Q: What chemical problem does this site pose for a binder?

A: The target is a putative conserved secreted protein from unclassified Synechococcus, and the sequence shown may be only one domain of it. Its site mixes two characters. Strand residues I31, Y33, M35, F121 and Y123 offer a greasy, partly aromatic surface, while K45 and K90 bring positive charge and E41, E68, D85, D87, E89 and E94 bring negative charge. A binder has to cover the greasy part without leaving those charges unanswered.

Q: What is the starting point, and what kind of evidence is this?

A: The binder is a nanobody, numbered sequentially along the chain shown. Every structure and every outcome discussed here comes from computation, not from a laboratory measurement.

Target sequence: MKLTPLLSALLLSAAPVVADDFLYLKCDTKIKYNMISPYPEEGEKDHVIYYEVDLKNKILTDLAYIDETYEVKIENGVIFQTSEDYDEEKMLTETMTTEISFDPPGRIVSRASAKSVDNSFEYTAELRGVCETSNTGYEAE

Starting binder sequence: QVQLVETGGGLVQPGGSLRLSCTASGFIFDIYAMTWYRQAPGKQRELVAVINPGGNYTNYTDSVRGRFTISRDNTKNMVYLQMNSLKPEDTAVYYCNVLTLRSWGQGTQVTVSS

Structure prediction before any mutation:
């Protein structure tokens, strides 16, 4: 008799269970930012983003920001996210648009801005990159 | 996961000094402005200081200007608040924050009392 029952138990205990309706993406990006106000500054940086996409409920989550989720539209293998939010404590309006090709996996483009209501602060960022599917959100690396 | 952890608070007498630290992880630290806020009991949270991504521009609320200094170390993902000439009205929980984060950490308590 093989160790099949024990292996089955080990597989169940070792594998995190993710619903079939979830998609995980690893996106290698370059961010270009521009602080317009109060002190002009610009720069760029390479950045890796890990996303979870709830395909059933159409929710996109940047896994670095697990408390912030976005409803999205999914058409023809592309995720479209647009948001505009007001943060009362910081008196900031924040906008974001994101487009991610996932079937087939491909490009990501995202644009974000934050602007204070008194015009004393303005910051923008654009990120561009390429996504690929992954088995889990954060890879064990 | 984005984390901001504030440390360095304590009990100090008027005229004393404290240095607060903020350890950042889980995001690209050096492309964002960083801030310190504070919240006194029964009051709204208020901006105290701001520093640009490059670390060469700072600004302060009027009540702390000349007494507090914000700084950052982009190689360590750290933000600091040096607090000198402390007054009882500086008593508050102090929070660091970043543009992309809507939530707040636990903060660090500063109590200025004789």
């Amino acid at each position: 008799m093989k160790l099949t029952p024990l292996l089955s138990a080990l597989l169940l205990s070792a594998a995190p269970v993710v619903a079939d309706d979830f998609l995980y993406l690893k996106c290698d990006t370059k961010i270009k930012y521009n602080m317009i106000s109060p002190y002009p500054e610009e720069g760029e940086k390479d950045h890796v983003i890990y996303y979870e996409v709830d395909l059933k409920n159409k929710i996109l989550t940047d896994l670095a920001y697990i408390d912030e989720t976005y409803e999205v539209k999914i058409e023809n293998g592309v995720i479209f996210q647009t948001s505009e939010d007001y943060d009362e404590e910081k008196m900031l309006t924040e906008t974001m648009t994101t487009e991610i090709s996932f079937d087939p996996p491909g490009r990501i483009v995202s644009r974000a801005s934050a602007k204070s209501v008194d015009n004393s602060f303005e910051y923008t960022a654009e990120l561009r990159g390429v996504c690929e599917t992954s088995n889990t959100g954060y890879e064990a690396e | 996961q984005v984390q901001l952890v504030e440390t360095g608070g304590g009990l100090v007498q008027p005229g004393g000094s404290l240095r607060l630290s903020c350890t950042a992880s889980g995001f690209i630290f050096d492309i964002y402005a960083m801030t310190w806020y504070r919240q006194a009991p029964g009051k709204q949270r208020e901006l105290v200081a701001v520093i640009n991504p490059g670390g060469n521009y700072t600004n302060y609320t009027d009540s702390v200007r000349g007494r507090f200094t914000i700084s950052r170390d982009n190689t360590k993902n750290m933000v600091y608040l040096q607090m000198n000439s402390l007054k009882p009205e500086d008593t508050a929980v102090y929070y660091c924050n970043v543009l992309t984060l809507r939530s707040w950490g636990q903060g660090t308590q500063v109590t200025v009392s004789s």

Q: Start with A33 in CDR1, a small side chain that only grazes the target's F121. Will A33L let the binder engage the target more strongly?

A: Yes, more strongly, by prediction, and the variant becomes the parent. L33 now lies against M35, P38 and F121 of the target. A few contacts elsewhere thin out, including those of L99 with A114 and Y123. The likely reason is size: leucine fills greasy space that alanine leaves empty.

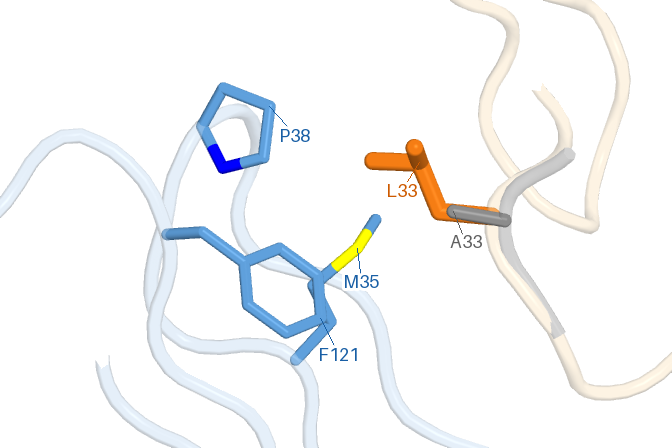
Close-up of A33L beside target residues M35, P38 and F121, with the old side chain gray, the new one orange and the target blue. The close-ups each come from a single predicted structure, whose polar contacts are dashed; the text counts only contacts that most of the models share.

Q: Next, a pair: G26A in CDR1 and R102L in CDR3. R102 forms salt bridges with the target's D87 and E94. What happens to complex formation?

A: It is predicted to be unaffected, so the parent stays. L102 keeps contact with D87 but loses both salt bridges, while A26 only brushes A64 and Y65. Perhaps those exposed charge pairs add little net strength, though G26A could be masking a cost.

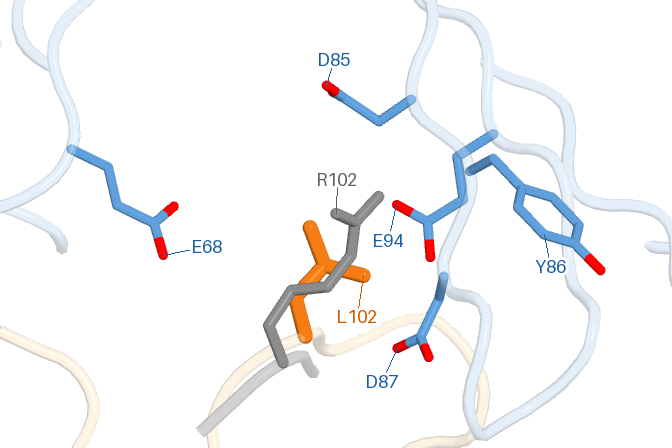
Close-up of R102L near target residues E68, D85, Y86, D87 and E94.

Q: Good or bad for binding: P53N in CDR2 together with T100N in CDR3?

A: Bad, and by a large margin, according to the prediction; the parent is kept. In the parent, P53 covers Y33, M35 and E41 of the target, and T100 touches L92 and E94. The variant has no reliably modelled pose, so its new contacts can't be read. One plausible factor is that polar asparagine is a poor stand-in for proline against Y33 and M35, but the two replacements aren't separated.

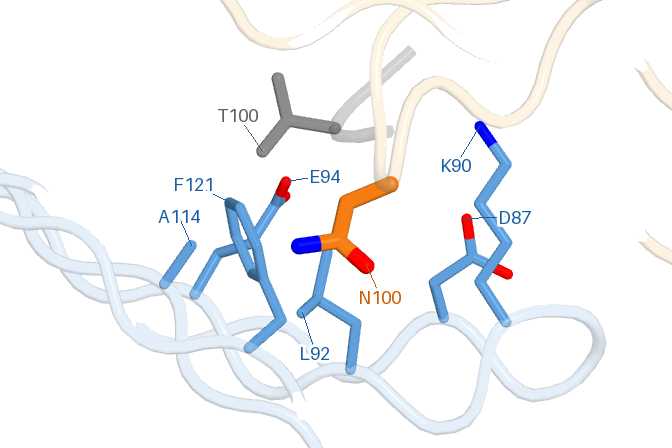
Close-up of T100N, laid onto the earlier design's pose, near target residues D87, K90, L92, E94, A114 and F121.

Q: Will Y32I in CDR1 with G54Y in CDR2 let the binder engage the target more strongly?

A: No, far less strongly, as predicted, and the parent stands. Y32 rests on the target's Y123, and the backbone of G54 hydrogen-bonds to E41. The model finds no dependable placement for the variant. Bulk may be the trouble at 54, where tyrosine replaces a residue with no side chain, although losing the aromatic ring at 32 could matter as much.

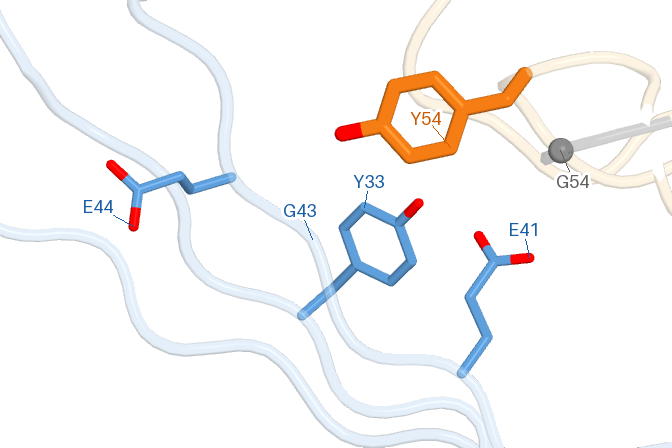
Close-up of G54Y near target residues Y33, E41, G43 and E44.

Q: Take position 54 again, with G54S, alongside L99Q in CDR3. What is the outcome for complex formation?

A: It is predicted to be favoured, and this variant becomes the parent. S54 keeps the backbone hydrogen bond to the target's E41 and adds one from its side chain. Q99 keeps its own backbone bond to K90 and its contact with F121. Some outlying contacts from Q1, V2 and I28 disappear. The extra polar contact with E41 may help, but the pair was tried together, so neither replacement earns sole credit.

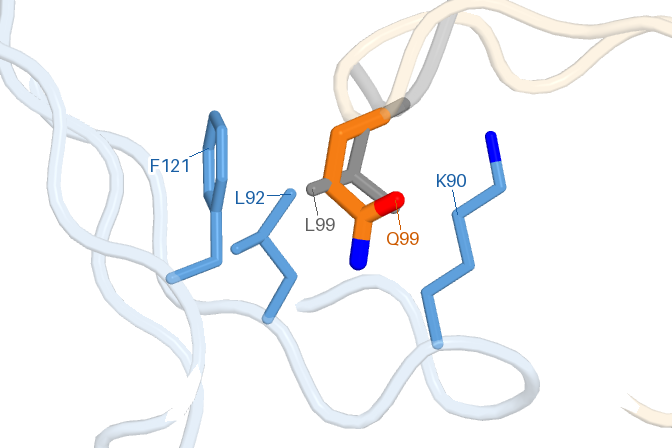
Close-up of L99Q near target residues K90, L92 and F121.

Q: Good or bad for binding: I31F in CDR1 with V98Q in CDR3?

A: Bad, with a large predicted loss, so the parent is unchanged. F31 still covers I31, Y33 and K45 of the target and reaches E44, but its backbone no longer hydrogen-bonds to Y123. Neighbouring Y32 also leaves Y123. The larger ring at 31 may push this loop out of place; Q98 retains V98's backbone bond to K90.

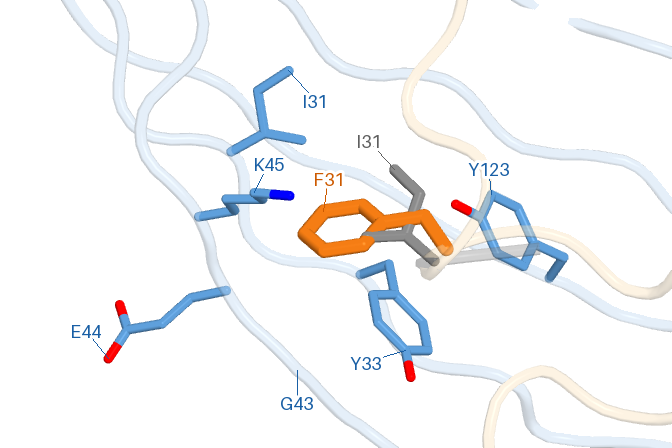
Close-up of I31F near target residues I31, Y33, G43, E44, K45 and Y123.

Q: Will N56F in CDR2 and N97Y in CDR3 let the binder engage the target more strongly?

A: No, the prediction is far less strongly, and the parent remains. N56 makes only slight contact with the target's Y39, whereas N97 hydrogen-bonds to K90. No trustworthy pose emerges for the variant. Two bulky aromatics in place of compact polar residues may simply not fit, but which one does the damage is unknown.

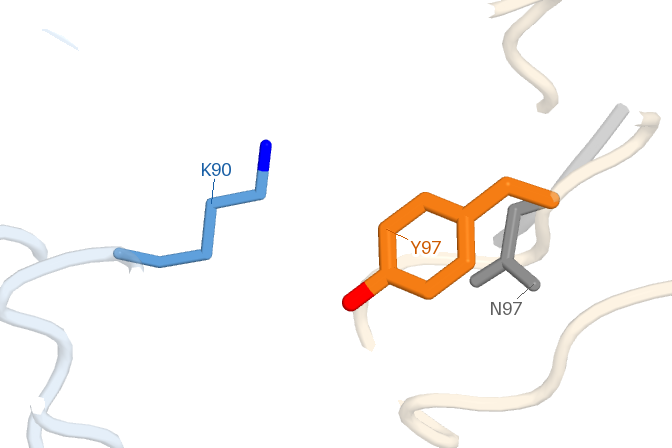
Close-up of N97Y near target residue K90.

Q: I28 in CDR1 touches the target's K45 and H47. How does I28L, paired with R102S, affect complex formation?

A: Predicted to leave it unaffected; the parent stays. L28 makes the same contacts as I28, which is unsurprising for two greasy side chains of equal size. S102 gives up the salt bridges with D85 and E94 and only grazes D87. As with R102L, losing the arginine's charge brings no visible penalty in the pair.

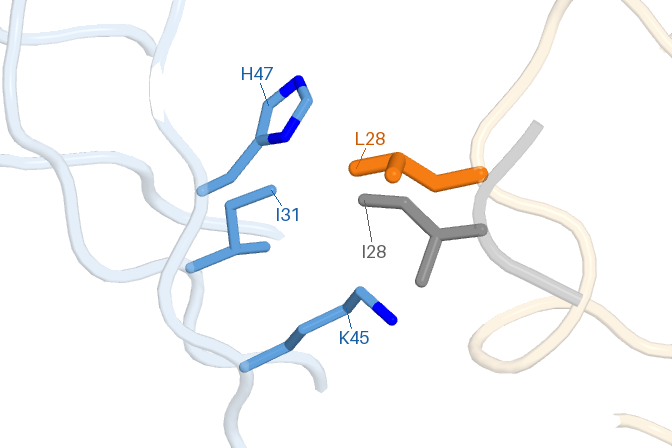
Close-up of I28L near target residues I31, K45 and H47.

Q: Good or bad for binding: I28D with L101I in CDR3?

A: Bad, by prediction, and the parent is retained. D28 gains a salt bridge with the target's K45 and a hydrogen bond to H47, and I101 adds contact with Y65. Yet N97 loses its hydrogen bond to K90 and W104 loses its bond to E89. The new polar contacts apparently don't repay what goes missing elsewhere.

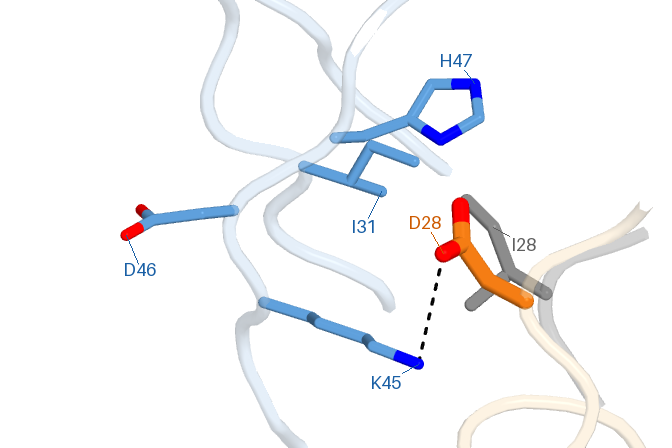
Close-up of I28D near target residues I31, K45, D46 and H47.

Q: Will D30S in CDR1 with Y57K in CDR2 let the binder engage the target more strongly?

A: No, less strongly, as modelled, so the parent holds. D30 pairs its negative charge with the target's K45; S30 has no charge and hardly reaches it. K57 keeps contact with Y39 but leaves P38, while T58 gains a backbone hydrogen bond to Y39. The lost charge pair is a reasonable suspect, with the lost aromatic ring at 57 another.

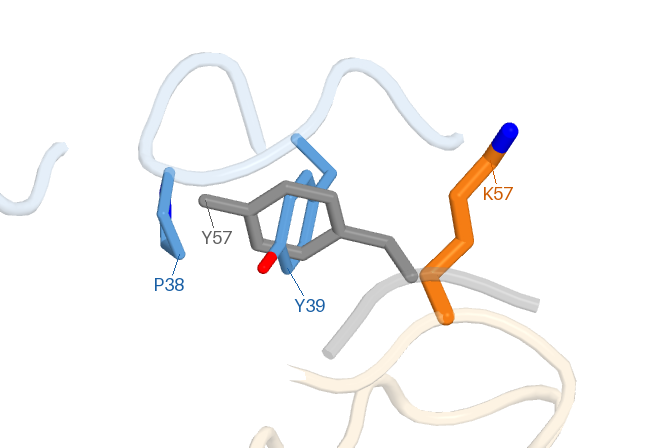
Close-up of Y57K near target residues P38 and Y39.

Q: What do G26F in CDR1 and L101E in CDR3 do to complex formation?

A: They are predicted to favour it, and the variant becomes the parent. F26 barely meets the target's Y65, and E101 keeps the backbone hydrogen bond to K90 that L101 had. Q1 gains a backbone bond to E68. A negative side chain near positive K90 may be favourable, but no direct contact between those charges is listed, so the gain is only partly explained.

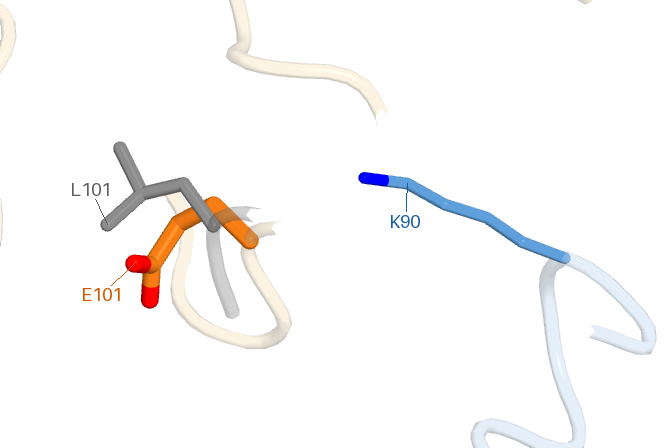
Close-up of L101E near target residue K90.

Q: Good or bad for binding: Y32F with L33I, neighbours in CDR1?

A: Bad, the prediction says, and the parent is kept. F32 touches the target's Y123 more weakly than Y32 does. I33 still meets M35, P38 and F121, just as L33 does. The contact list shows only that small thinning at Y123, so it doesn't properly account for the loss.

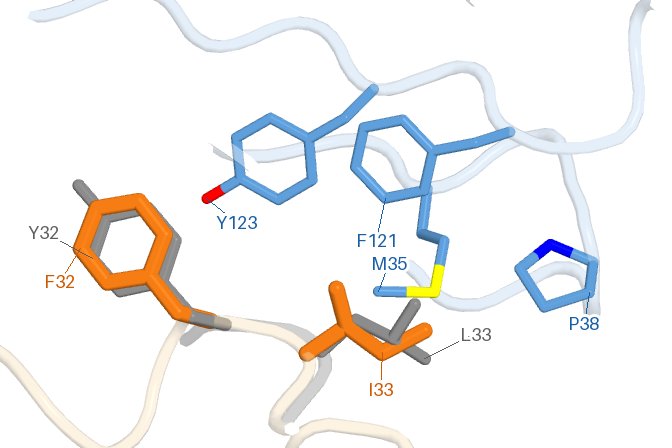
Close-up of L33I and Y32F near target residues M35, P38, F121 and Y123.

Q: Will D30I and L33V, also in CDR1, let the binder engage the target more strongly?

A: No, far less strongly, by prediction; the parent is unchanged. D30 holds a salt bridge with the target's K45, and L33 covers M35, P38 and F121. The variant's pose can't be trusted. Isoleucine cannot answer the lysine's charge, which may contribute here as it may with D30S, but the shorter valine is a second possible cause.

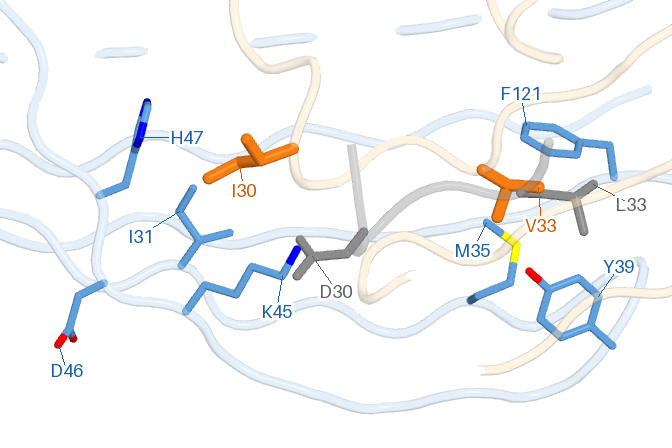
Close-up of L33V and D30I near target residues I31, M35, Y39, K45, D46, H47 and F121.

Q: How does complex formation fare with I31M and L33V?

A: It is predicted to be disfavoured, so the parent stays. M31 keeps the contacts of I31, including the backbone hydrogen bond to the target's Y123, and adds E44. V33 loses P38, and Y32 comes away from Y123. Valine's smaller size may leave the greasy patch less well covered.

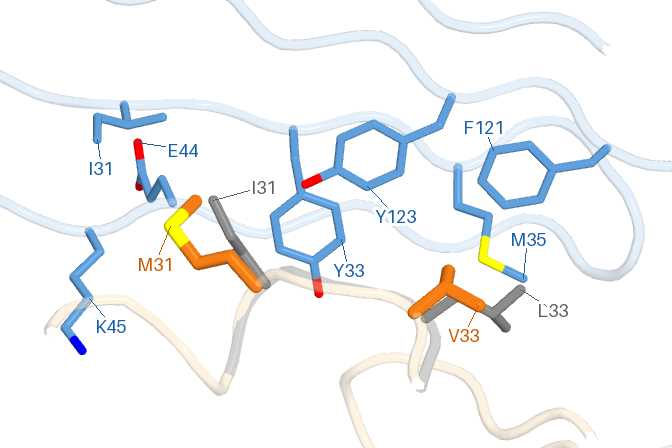
Close-up of I31M and L33V near target residues I31, Y33, M35, E44, K45, F121 and Y123.

Q: Good or bad for binding: I28L with Y32F?

A: Neither good nor bad, as predicted, and the parent remains. L28 repeats I28's contacts with I31, K45 and H47 of the target, and F32 stays against Y123. This suggests that the aromatic ring at 32 matters more than its hydroxyl, at least in this pairing.

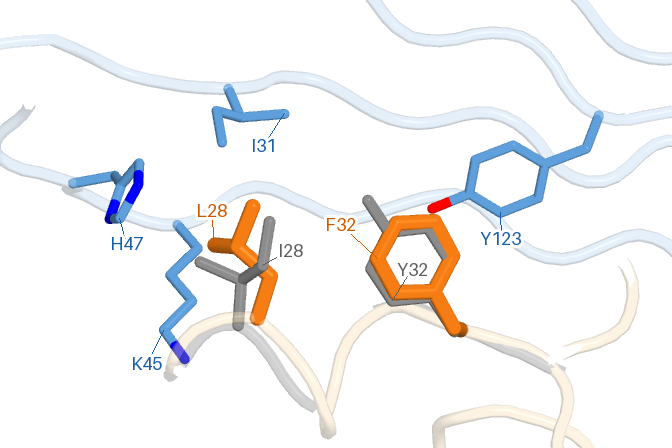
Close-up of I28L and Y32F near target residues I31, K45, H47 and Y123.

Q: Will S54G and E101L, which restore the starting residues at both positions, let the binder engage the target more strongly?

A: No, less strongly, in the prediction, and the parent is kept. G54 retains the backbone hydrogen bond to the target's E41 but lacks the side-chain one. L101 keeps its backbone bond to K90, while Q1 loses its bond to E68. The missing serine contact may explain part of this; the pair leaves the shares unresolved.

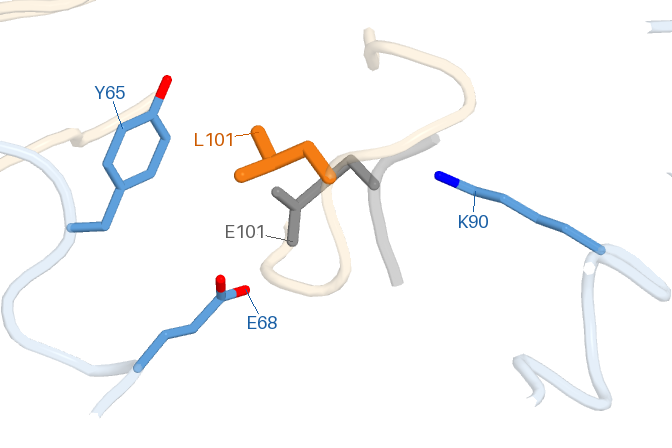
Close-up of E101L near target residues Y65, E68 and K90.

Q: What happens to complex formation with F27R and L33F in CDR1?

A: It is predicted to be strongly disfavoured, and the parent stands. R27 lies against the target's H47, and F33 keeps L33's contacts with M35, P38 and F121. However, I31 loses its backbone hydrogen bond to Y123, and Y32 leaves Y123 too. Bringing a positive charge into a region that already holds K45 may be unfavourable, though F33's bulk may also disturb the loop.

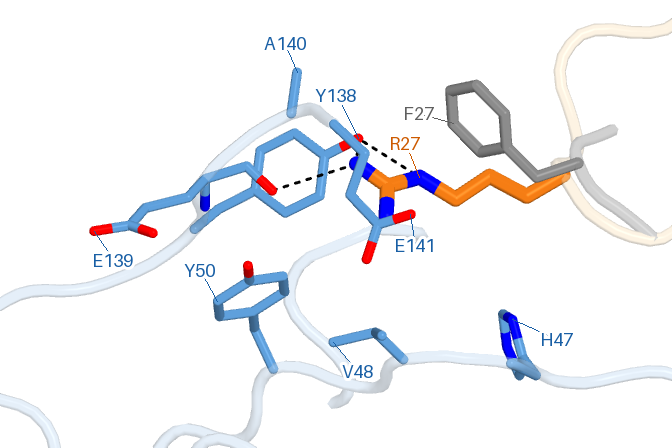
Close-up of F27R near target residues H47, V48, Y50, Y138, E139, A140 and E141.

Q: Good or bad for binding: F26I with R102G?

A: Bad, by prediction, so the parent is again retained. I26 grazes the target's Y65 much as F26 does. G102 loses the arginine's salt bridge with D85 and its side-chain hydrogen bond to the backbone of Y86. W104 also loses its contacts with E89. Glycine has no side chain to cover this edge, which may matter more than the missing charge, given how leucine and serine fare there.

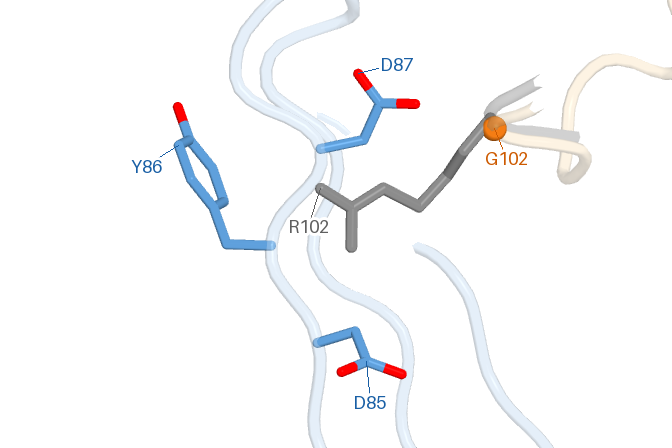
Close-up of R102G near target residues D85, Y86 and D87.

Q: Which design stands at the end?

A: The parent carrying A33L, G54S, L99Q, G26F and L101E is the overall best. It is predicted to bind far better than the starting design, with a confidently modelled interface.

Final binder sequence: QVQLVETGGGLVQPGGSLRLSCTASFFIFDIYLMTWYRQAPGKQRELVAVINPSGNYTNYTDSVRGRFTISRDNTKNMVYLQMNSLKPEDTAVYYCNVQTERSWGQGTQVTVSS

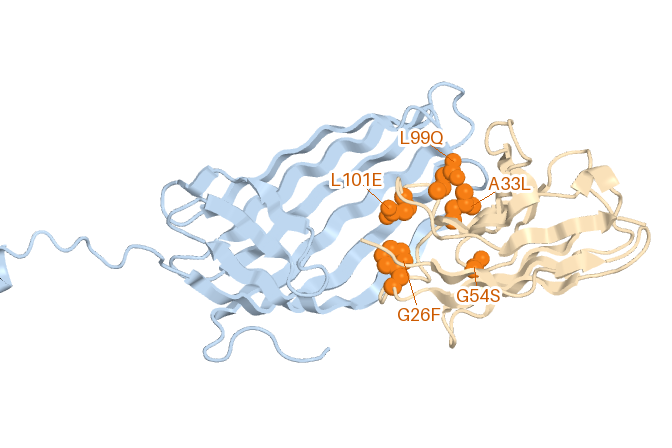
The whole final complex, with the target pale blue, the binder pale orange and the side chains that differ from the start shown as orange spheres.

Q: What does this target want from a binder?

A: The predictions favor a greasy CDR1 core. L33 suits M35, P38 and F121; alanine is too small, and isoleucine, valine and phenylalanine all appear in losing pairs. I31 looks best left alone, and 28 accepts isoleucine or leucine, while aspartate there came with a loss. An aromatic at 32 seems sensible for Y123. At 30, a negative charge facing K45 looks worth keeping.

In CDR2, the predictions favor a small polar serine at 54 for E41, with P53 and Y57 kept over Y33, M35, P38 and Y39. In CDR3, N97 and the backbones of 98, 99 and 101 meet K90. Q99 and E101 each arrived in a winning pair, so their separate worth is unproven, as is that of F26. Position 102 tolerates leucine or serine, but glycine is doubtful.

What to avoid, with the caution that paired replacements demand, is bulk at 54, 56 and 97, lost charge at 30, and added positive charge at 27.